User: The target is a bacterial DUF5655 domain-containing protein: MSDSNATQTRLEIISDRTKDAHARIQQDFQSINPVVGLNRRMRNVGFPVDTITIDCLQTRRRIIILLNDETPETVQYQFAFKDKDPSSEFKTIQFNELTEQMLYDWIVSYFSSDKN
The starting antibody Fv is: VH: EVQLQESGPSLVKPSQTLSLTCSVTGDSILNIFLSWIRKFPGNKLEYMGYILPFGIKVYHPSLKSRISITRDTSKNQYYLQLNSVTTEDTATYYCASEQLGVWGAGTTVTVSS VL: DIVLTQSPATLSVTPGDSVSLSCRASQSIKTGLHWYQQKSHESPRLLIKYGKIRESGIPSRFSGSGSGTDFTLSINSVETEDFGMYFCQQNYPLFATFGGGTKLEIK

The predicted pose of the binder on its target:
Amino acid sequence: MSDSNATQTRLEIISDRTKDAHARIQQDFQSINPVVGLNRRMRNVGFPVDTITIDCLQTRRRIIILLNDETPETVQYQFAFKDKDPSSEFKTIQFNELTEQMLYDWIVSYFSSDKN
Amino acid sequence: EVQLQESGPSLVKPSQTLSLTCSVTGDSILNIFLSWIRKFPGNKLEYMGYILPFGIKVYHPSLKSRISITRDTSKNQYYLQLNSVTTEDTATYYCASEQLGVWGAGTTVTVSS
Amino acid sequence: DIVLTQSPATLSVTPGDSVSLSCRASQSIKTGLHWYQQKSHESPRLLIKYGKIRESGIPSRFSGSGSGTDFTLSINSVETEDFGMYFCQQNYPLFATFGGGTKLEIK
């Protein structure tokens, strides 16, 4: 229901990691131009979850990252599509495993020009 | 002003799939969070699941193996499918948006041979 | 799942009586408790959100209190239009649940 200092810190950390990955992608690839979004609207209906999306315009692919206040040591994620609703199955990793390098690798591998 | 209306069969045979539609007027479903809720005989209410921002779905754990909630943004509709129904699935089914404080009128489904 | 236990199951009163309906959560939900009214042949209607905040258009005779695990809906001087079912509902943390309901009926 409410924000905490720990939640705000996690958002700042993931945002910094995402920004750093984005900057490296922009240097290394002309054809990959990810768009990053933060959505906190689940909180308006009582779900203590923030959503980060990383979108590829060309492939219409989307990486969804969920930050849940009730499980602050972990993140959930799914490799999805912008034009389709995601499946109900999300994978879980430790918060500290989602490094800038992991985000970079996800973007490169999932947003490659390969269709299908 | 947003309105929700459920539609579908009133009678379903055991072991079949129950399929319901929630039609939405007054706003795009891209702006709406939706829940499916049912009321059993005896006045017990159960949250079945919801569809949230970006189409993220959350299902009641006891229904997870047989429920599907989907939507079609071009028709401005949400759908509920419940597989392998039994007489215990007899209930009044509602779609609702707690975000907006709006509920459909409900549709009663009886599961009987 | 968080279980919400409502008591009593049925409450028989005369118009003008003041009553309290109880809802107890199986674990702390802080202030994340909401109250609904459902009259015969109608959809549930939100009365109180976040434990104590009256929804627009709800008469001042309805009030909510409590936090954590114990919540109360109070109706000061019951009117004839108040008879029906009352449900508590929580949606903290991720999955929402309803209480079993309290039937408010005329004595």
Where do they meet?

Advisor: Binder residues carry HC or LC, for heavy or light chain, and unprefixed residues are the target's; numbering is sequential along each chain. The site spans a helix bearing Arg41, Met42 and Val45, strands bearing Asn39, Thr51, Thr53 and Arg62, and loops bearing Phe47, Glu70, Asp85, Pro86 and Phe90. The structures and outcomes here are all computed, with no assay behind them. Each candidate is compared with the template, the best design so far.

User: What does HC I56V do to binding?

Advisor: It sharply weakens predicted binding. HC Ile56, in CDR-H2, packs against Met42 and Phe90, whereas the valine candidate has no reliable pose. Valine is one carbon shorter, so it may underfill this hydrophobic spot.

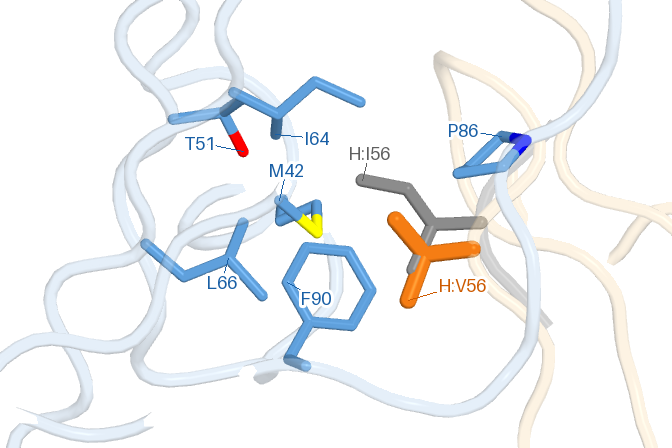
HC I56V near Met42 and Phe90, with the old side chain gray, the new one orange and target residues blue. The close-ups each come from a single predicted structure, whose polar contacts are dashed; the description keeps to bonds found in a majority of the models.

User: Would dropping HC N31R mean missing a better binder?

Advisor: No, predicted binding declines. Asparagine and arginine both only graze Arg41 from this CDR-H1 position. The contacts don't explain the loss, though repulsion between the two arginines is plausible.

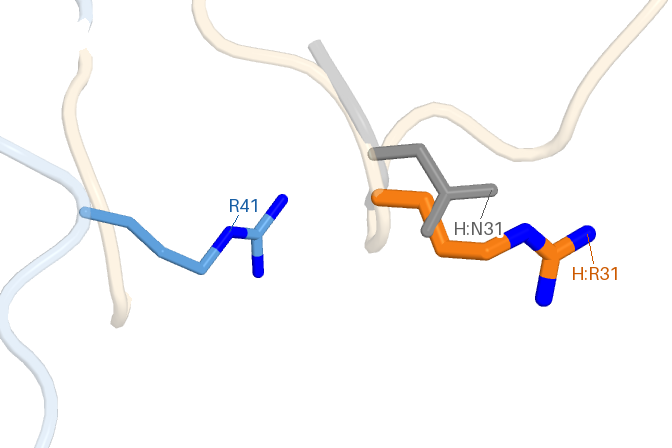
HC N31R beside Arg41.

User: Quick check on HC N31T, I56V and E98L together: gain, loss, or wash?

Advisor: A large predicted loss. HC Asn31 and HC Glu98 only brush Arg41 and Val45 respectively, and the candidate has no dependable pose. HC I56V is very costly alone, so this says little about the other two.

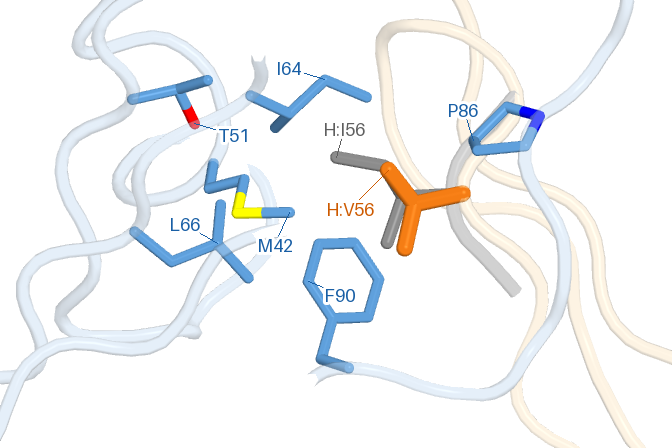
HC I56V with Met42 and Phe90 among the surrounding residues.

User: Does combining HC Y50R with LC N91F and P93T reduce the hold on the target?

Advisor: Yes, the modelled hold is greatly reduced. In the template, HC Tyr50 packs against Phe47, LC Asn91 hydrogen-bonds to the Val45 backbone, and LC Pro93 rests on Glu70. The candidate cannot be placed confidently. It gives up both an aromatic ring and a hydrogen-bonding amide, but no single change can be blamed.

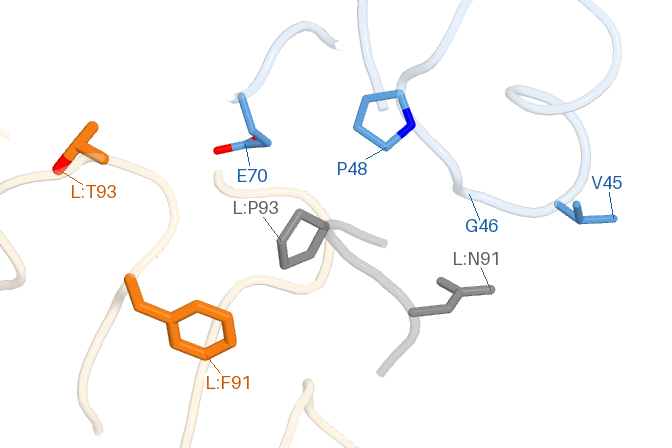
LC N91F and P93T near Val45, Gly46, Pro48 and Glu70.

User: Does HC Y50L favour binding or disfavour it?

Advisor: The prediction strongly disfavours it. HC Tyr50 lies against Phe47, and leucine leaves no trustworthy pose. Leucine is hydrophobic too, so the ring's broad, flat shape probably matters.

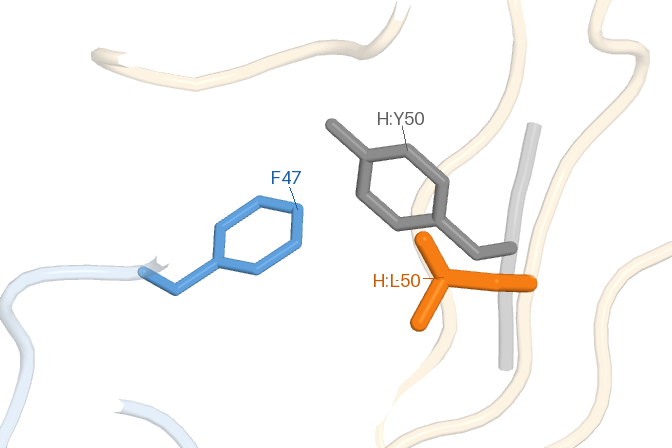
HC Y50L next to Phe47.

User: What does HC I56R do?

Advisor: It greatly weakens predicted binding, and the pose becomes uncertain. A long, charged side chain is presumably a poor substitute for isoleucine against nonpolar Met42 and Phe90.

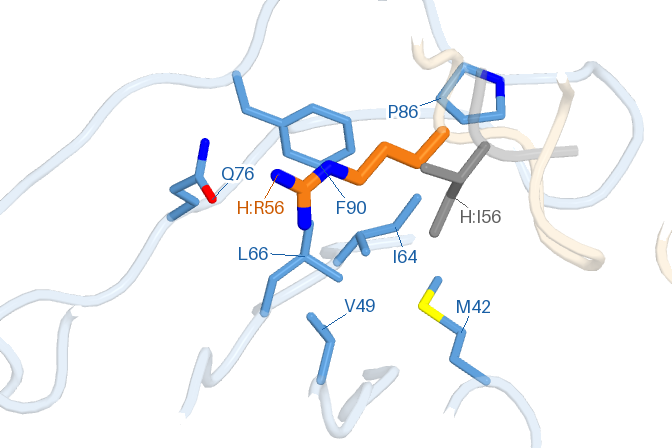
HC I56R among Met42, Ile64, Leu66 and Phe90.

User: If I skip HC I51Y and K57Y with LC P93W, do I miss a better binder?

Advisor: No, computed binding falls. HC Tyr51 hydrogen-bonds to Asp85, which isoleucine only grazes, but HC Tyr57 loses lysine's bond to the Pro86 backbone, and LC Trp93 merely brushes Gly46 where proline packs on Glu70. The pose shifts, adding packing on Met42 and Val45 while separating HC Tyr50 from Phe47, HC Phe54 from Asn39 and HC Ile56 from Phe90. Those losses seem to outweigh the gains, whichever change causes them.

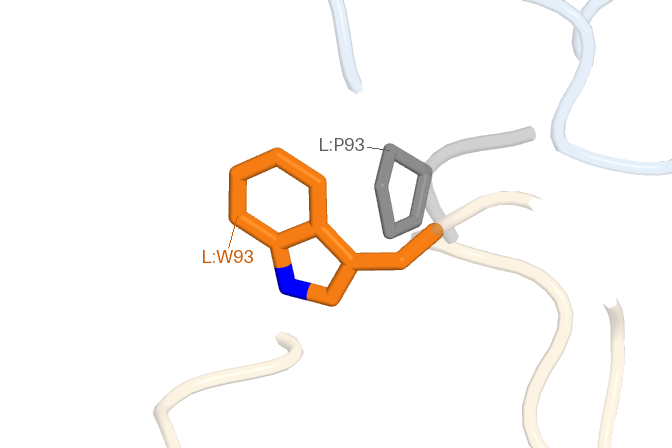
LC P93W, with no target residue close enough to be drawn.

User: HC P53L: gain, loss, or wash?

Advisor: A predicted gain. Proline at this CDR-H2 position packs on Met42; leucine keeps that contact and also reaches Asn39. Its longer nonpolar side chain probably covers more of the surface. This becomes the template.

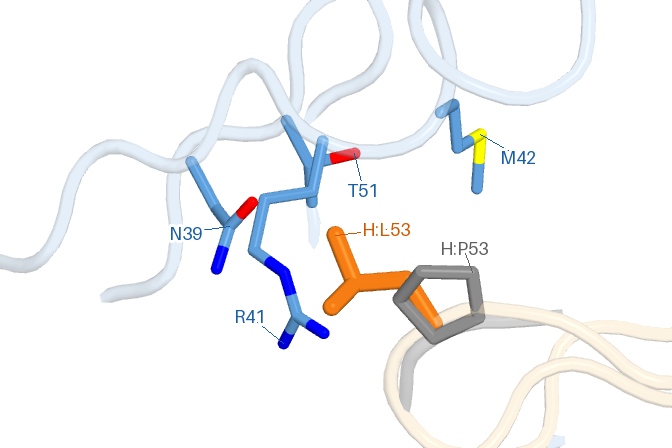
HC P53L near Asn39, Arg41, Met42 and Thr51.

User: Does HC I56Q loosen the hold?

Advisor: Yes, the expected hold is far weaker. Isoleucine's packing on Met42 and Phe90 gives way to an unresolved pose. With valine, arginine and glutamine all faring badly, the spot seems to need both isoleucine's size and its nonpolar character.

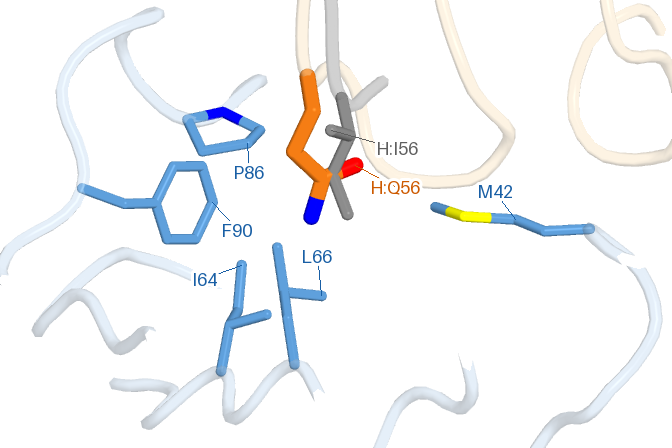
HC I56Q near Met42 and Phe90.

User: Is HC G55E favourable or unfavourable?

Advisor: Strongly unfavourable, as modelled. HC Gly55 lightly touches Asp85 and Pro86, and glutamate yields no credible pose. A side chain may crowd this CDR-H2 turn, and an acidic one could also repel Asp85.

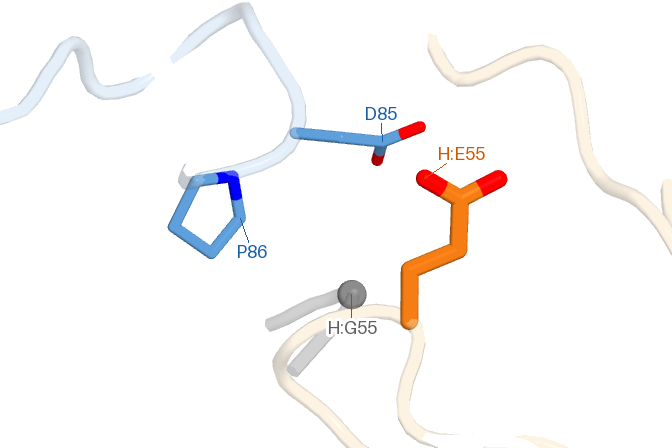
HC G55E beside Asp85 and Pro86.

User: How does HC L52V affect binding?

Advisor: It weakens predicted binding. Leucine touches Met42 and Phe47, but the shorter valine reaches only Met42. The pose shifts: HC Leu30 meets Asp83 and Lys84 and HC Phe54 meets Ile64, while HC Leu53 and HC Phe54 leave Asn39 and HC Ile56 leaves Met42. Leucine's reach appears to help seat the loop.

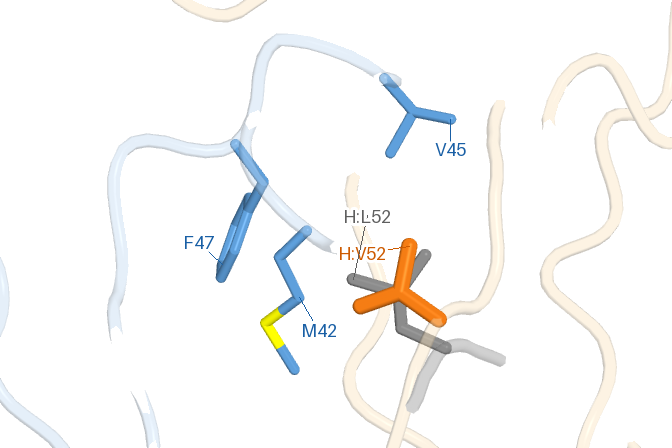
HC L52V with Met42, Val45 and Phe47.

User: I'm tempted to drop HC G55H. Would I lose a better binder?

Advisor: No, predicted binding declines steeply. Histidine packs on Asp85, which glycine only skims, but the binder moves. Despite new contacts with Asp83, Ile64 and Phe47, HC Tyr50 loses Phe47, HC Phe54 loses Asn39 and HC Ile56 loses Phe90. Taken with glutamate, this suggests the turn needs glycine's small size or backbone flexibility.

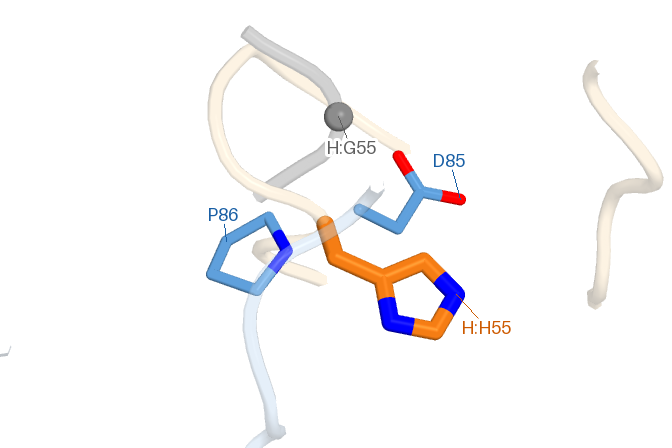
HC G55H beside Asp85 and Pro86.

User: Gain, loss, or wash for HC F54K?

Advisor: A large computed loss. HC Phe54 lies across Asn39, Thr51, Thr53 and Arg62, while lysine gives no reliable pose. It lacks a flat face to lay on these strands, and its charge may repel Arg62.

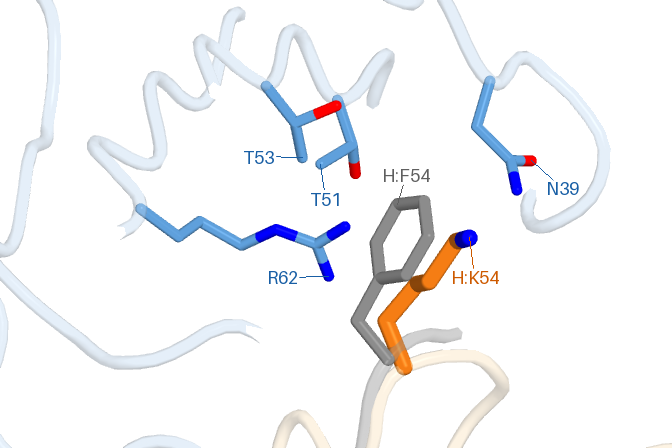
HC F54K near Asn39, Thr51, Thr53 and Arg62.

User: Do HC L52I and K57G with LC P93R reduce the hold?

Advisor: Yes, the predicted hold drops greatly. In the template, HC Leu52 packs on Met42 and Phe47, HC Lys57 bonds to the Pro86 backbone, and LC Pro93 touches Pro48 and Glu70. The candidate's pose is too uncertain to show new contacts. Altered branching or looser loops could contribute, but the changes can't be separated.

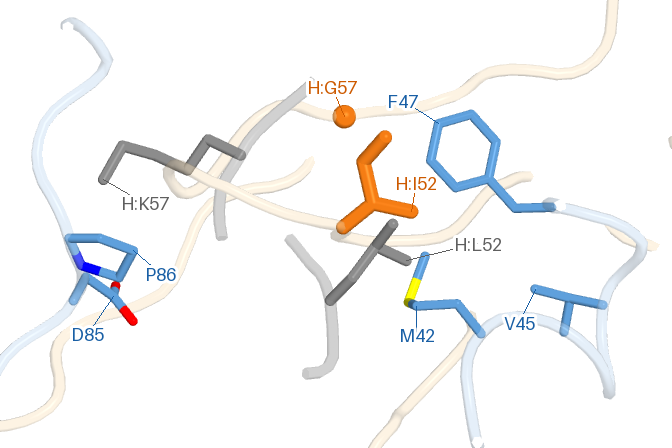
HC L52I and K57G with Met42, Phe47, Asp85 and Pro86.

User: Does HC Q99E favour binding or disfavour it?

Advisor: The prediction favours it. Glutamine in CDR-H3 only brushes Arg41 and Val45. Glutamate forms a salt bridge with Arg41, hydrogen-bonds to Asn44 and packs on Val45. Adding a complementary charge at nearly the same size probably outweighs the hydrogen bond lost between LC Tyr92 and Glu70. This becomes the template, retaining HC P53L.

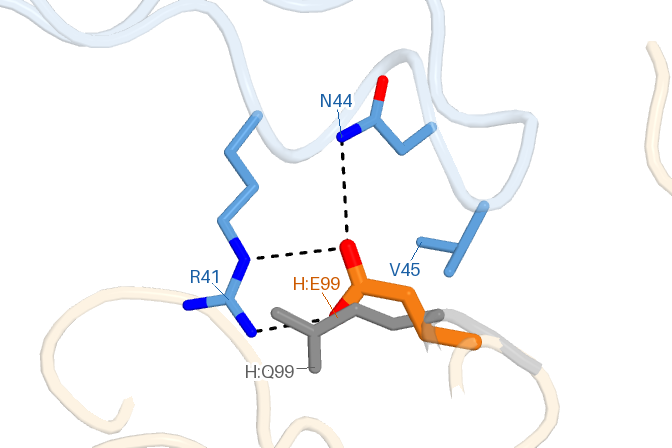
HC Q99E with Arg41, Asn44 and Val45.

User: What does HC F54Y with LC K30S and L94R do to binding?

Advisor: The combination strengthens predicted binding. HC Tyr54 keeps an aromatic ring on Thr53 and Arg62 but no longer packs on Asn39 or Thr51. LC position 30 has no steady contact before or after. LC Leu94 skims Phe47, Pro48, Val49 and Asn68, whereas LC Arg94 skims Gly46 and Glu70, and HC Ile56 loses Met42. Arginine may suit acidic Glu70, but the contacts don't explain the gain, and no change earns individual credit. All three are carried forward.

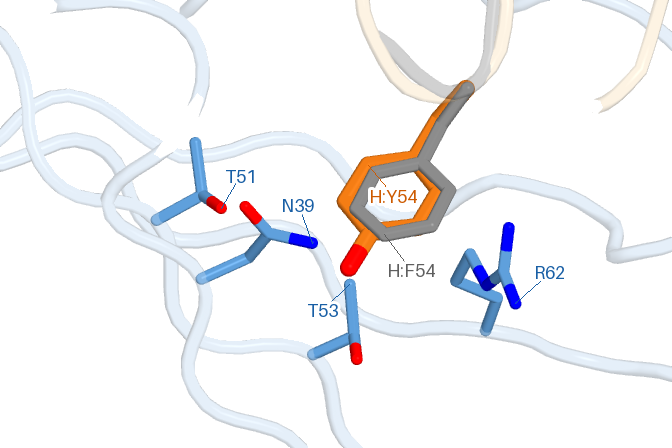
HC F54Y near Asn39, Thr51, Thr53 and Arg62.

User: Which design is best overall?

Advisor: That last candidate, carrying HC P53L, F54Y and Q99E with LC K30S and L94R. It has a confidently modelled interface and is predicted to bind far better than the start.
Its sequence is: VH: EVQLQESGPSLVKPSQTLSLTCSVTGDSILNIFLSWIRKFPGNKLEYMGYILLYGIKVYHPSLKSRISITRDTSKNQYYLQLNSVTTEDTATYYCASEELGVWGAGTTVTVSS VL: DIVLTQSPATLSVTPGDSVSLSCRASQSISTGLHWYQQKSHESPRLLIKYGKIRESGIPSRFSGSGSGTDFTLSINSVETEDFGMYFCQQNYPRFATFGGGTKLEIK

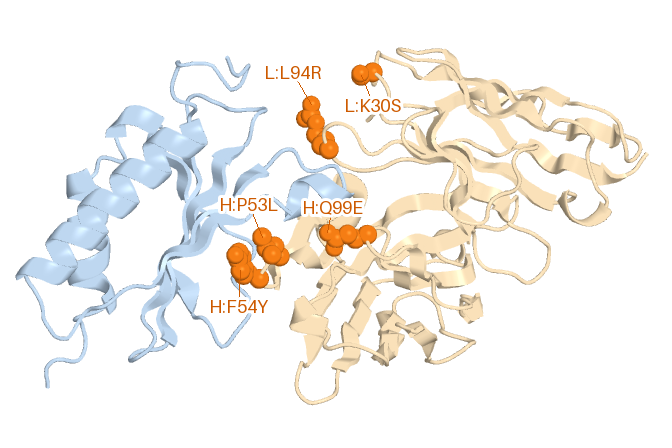
The final complex, with the target pale blue, the binder pale orange and side chains that differ from the start as orange spheres.

User: What does this target want from a binder?

Advisor: The predictions favour close nonpolar packing on Met42, Phe47 and Phe90, supplied mainly by CDR-H2: tyrosine at HC 50, leucines at HC 52 and 53, and isoleucine at HC 56. They also favour an aromatic ring at HC 54 against Thr53 and Arg62, glycine at HC 55, and glutamate at HC 99 to pair with Arg41. HC Phe33 on the helix, HC Lys57 at the Pro86 backbone and the salt bridge from HC Arg71 to Asp85 persist in the final design, though none is tested alone.

They disfavour shortening HC 52 or 56, putting polar side chains at HC 56, adding bulk at HC 55, removing the rings at HC 50 or 54, and placing positive charges beside Arg41 or Arg62.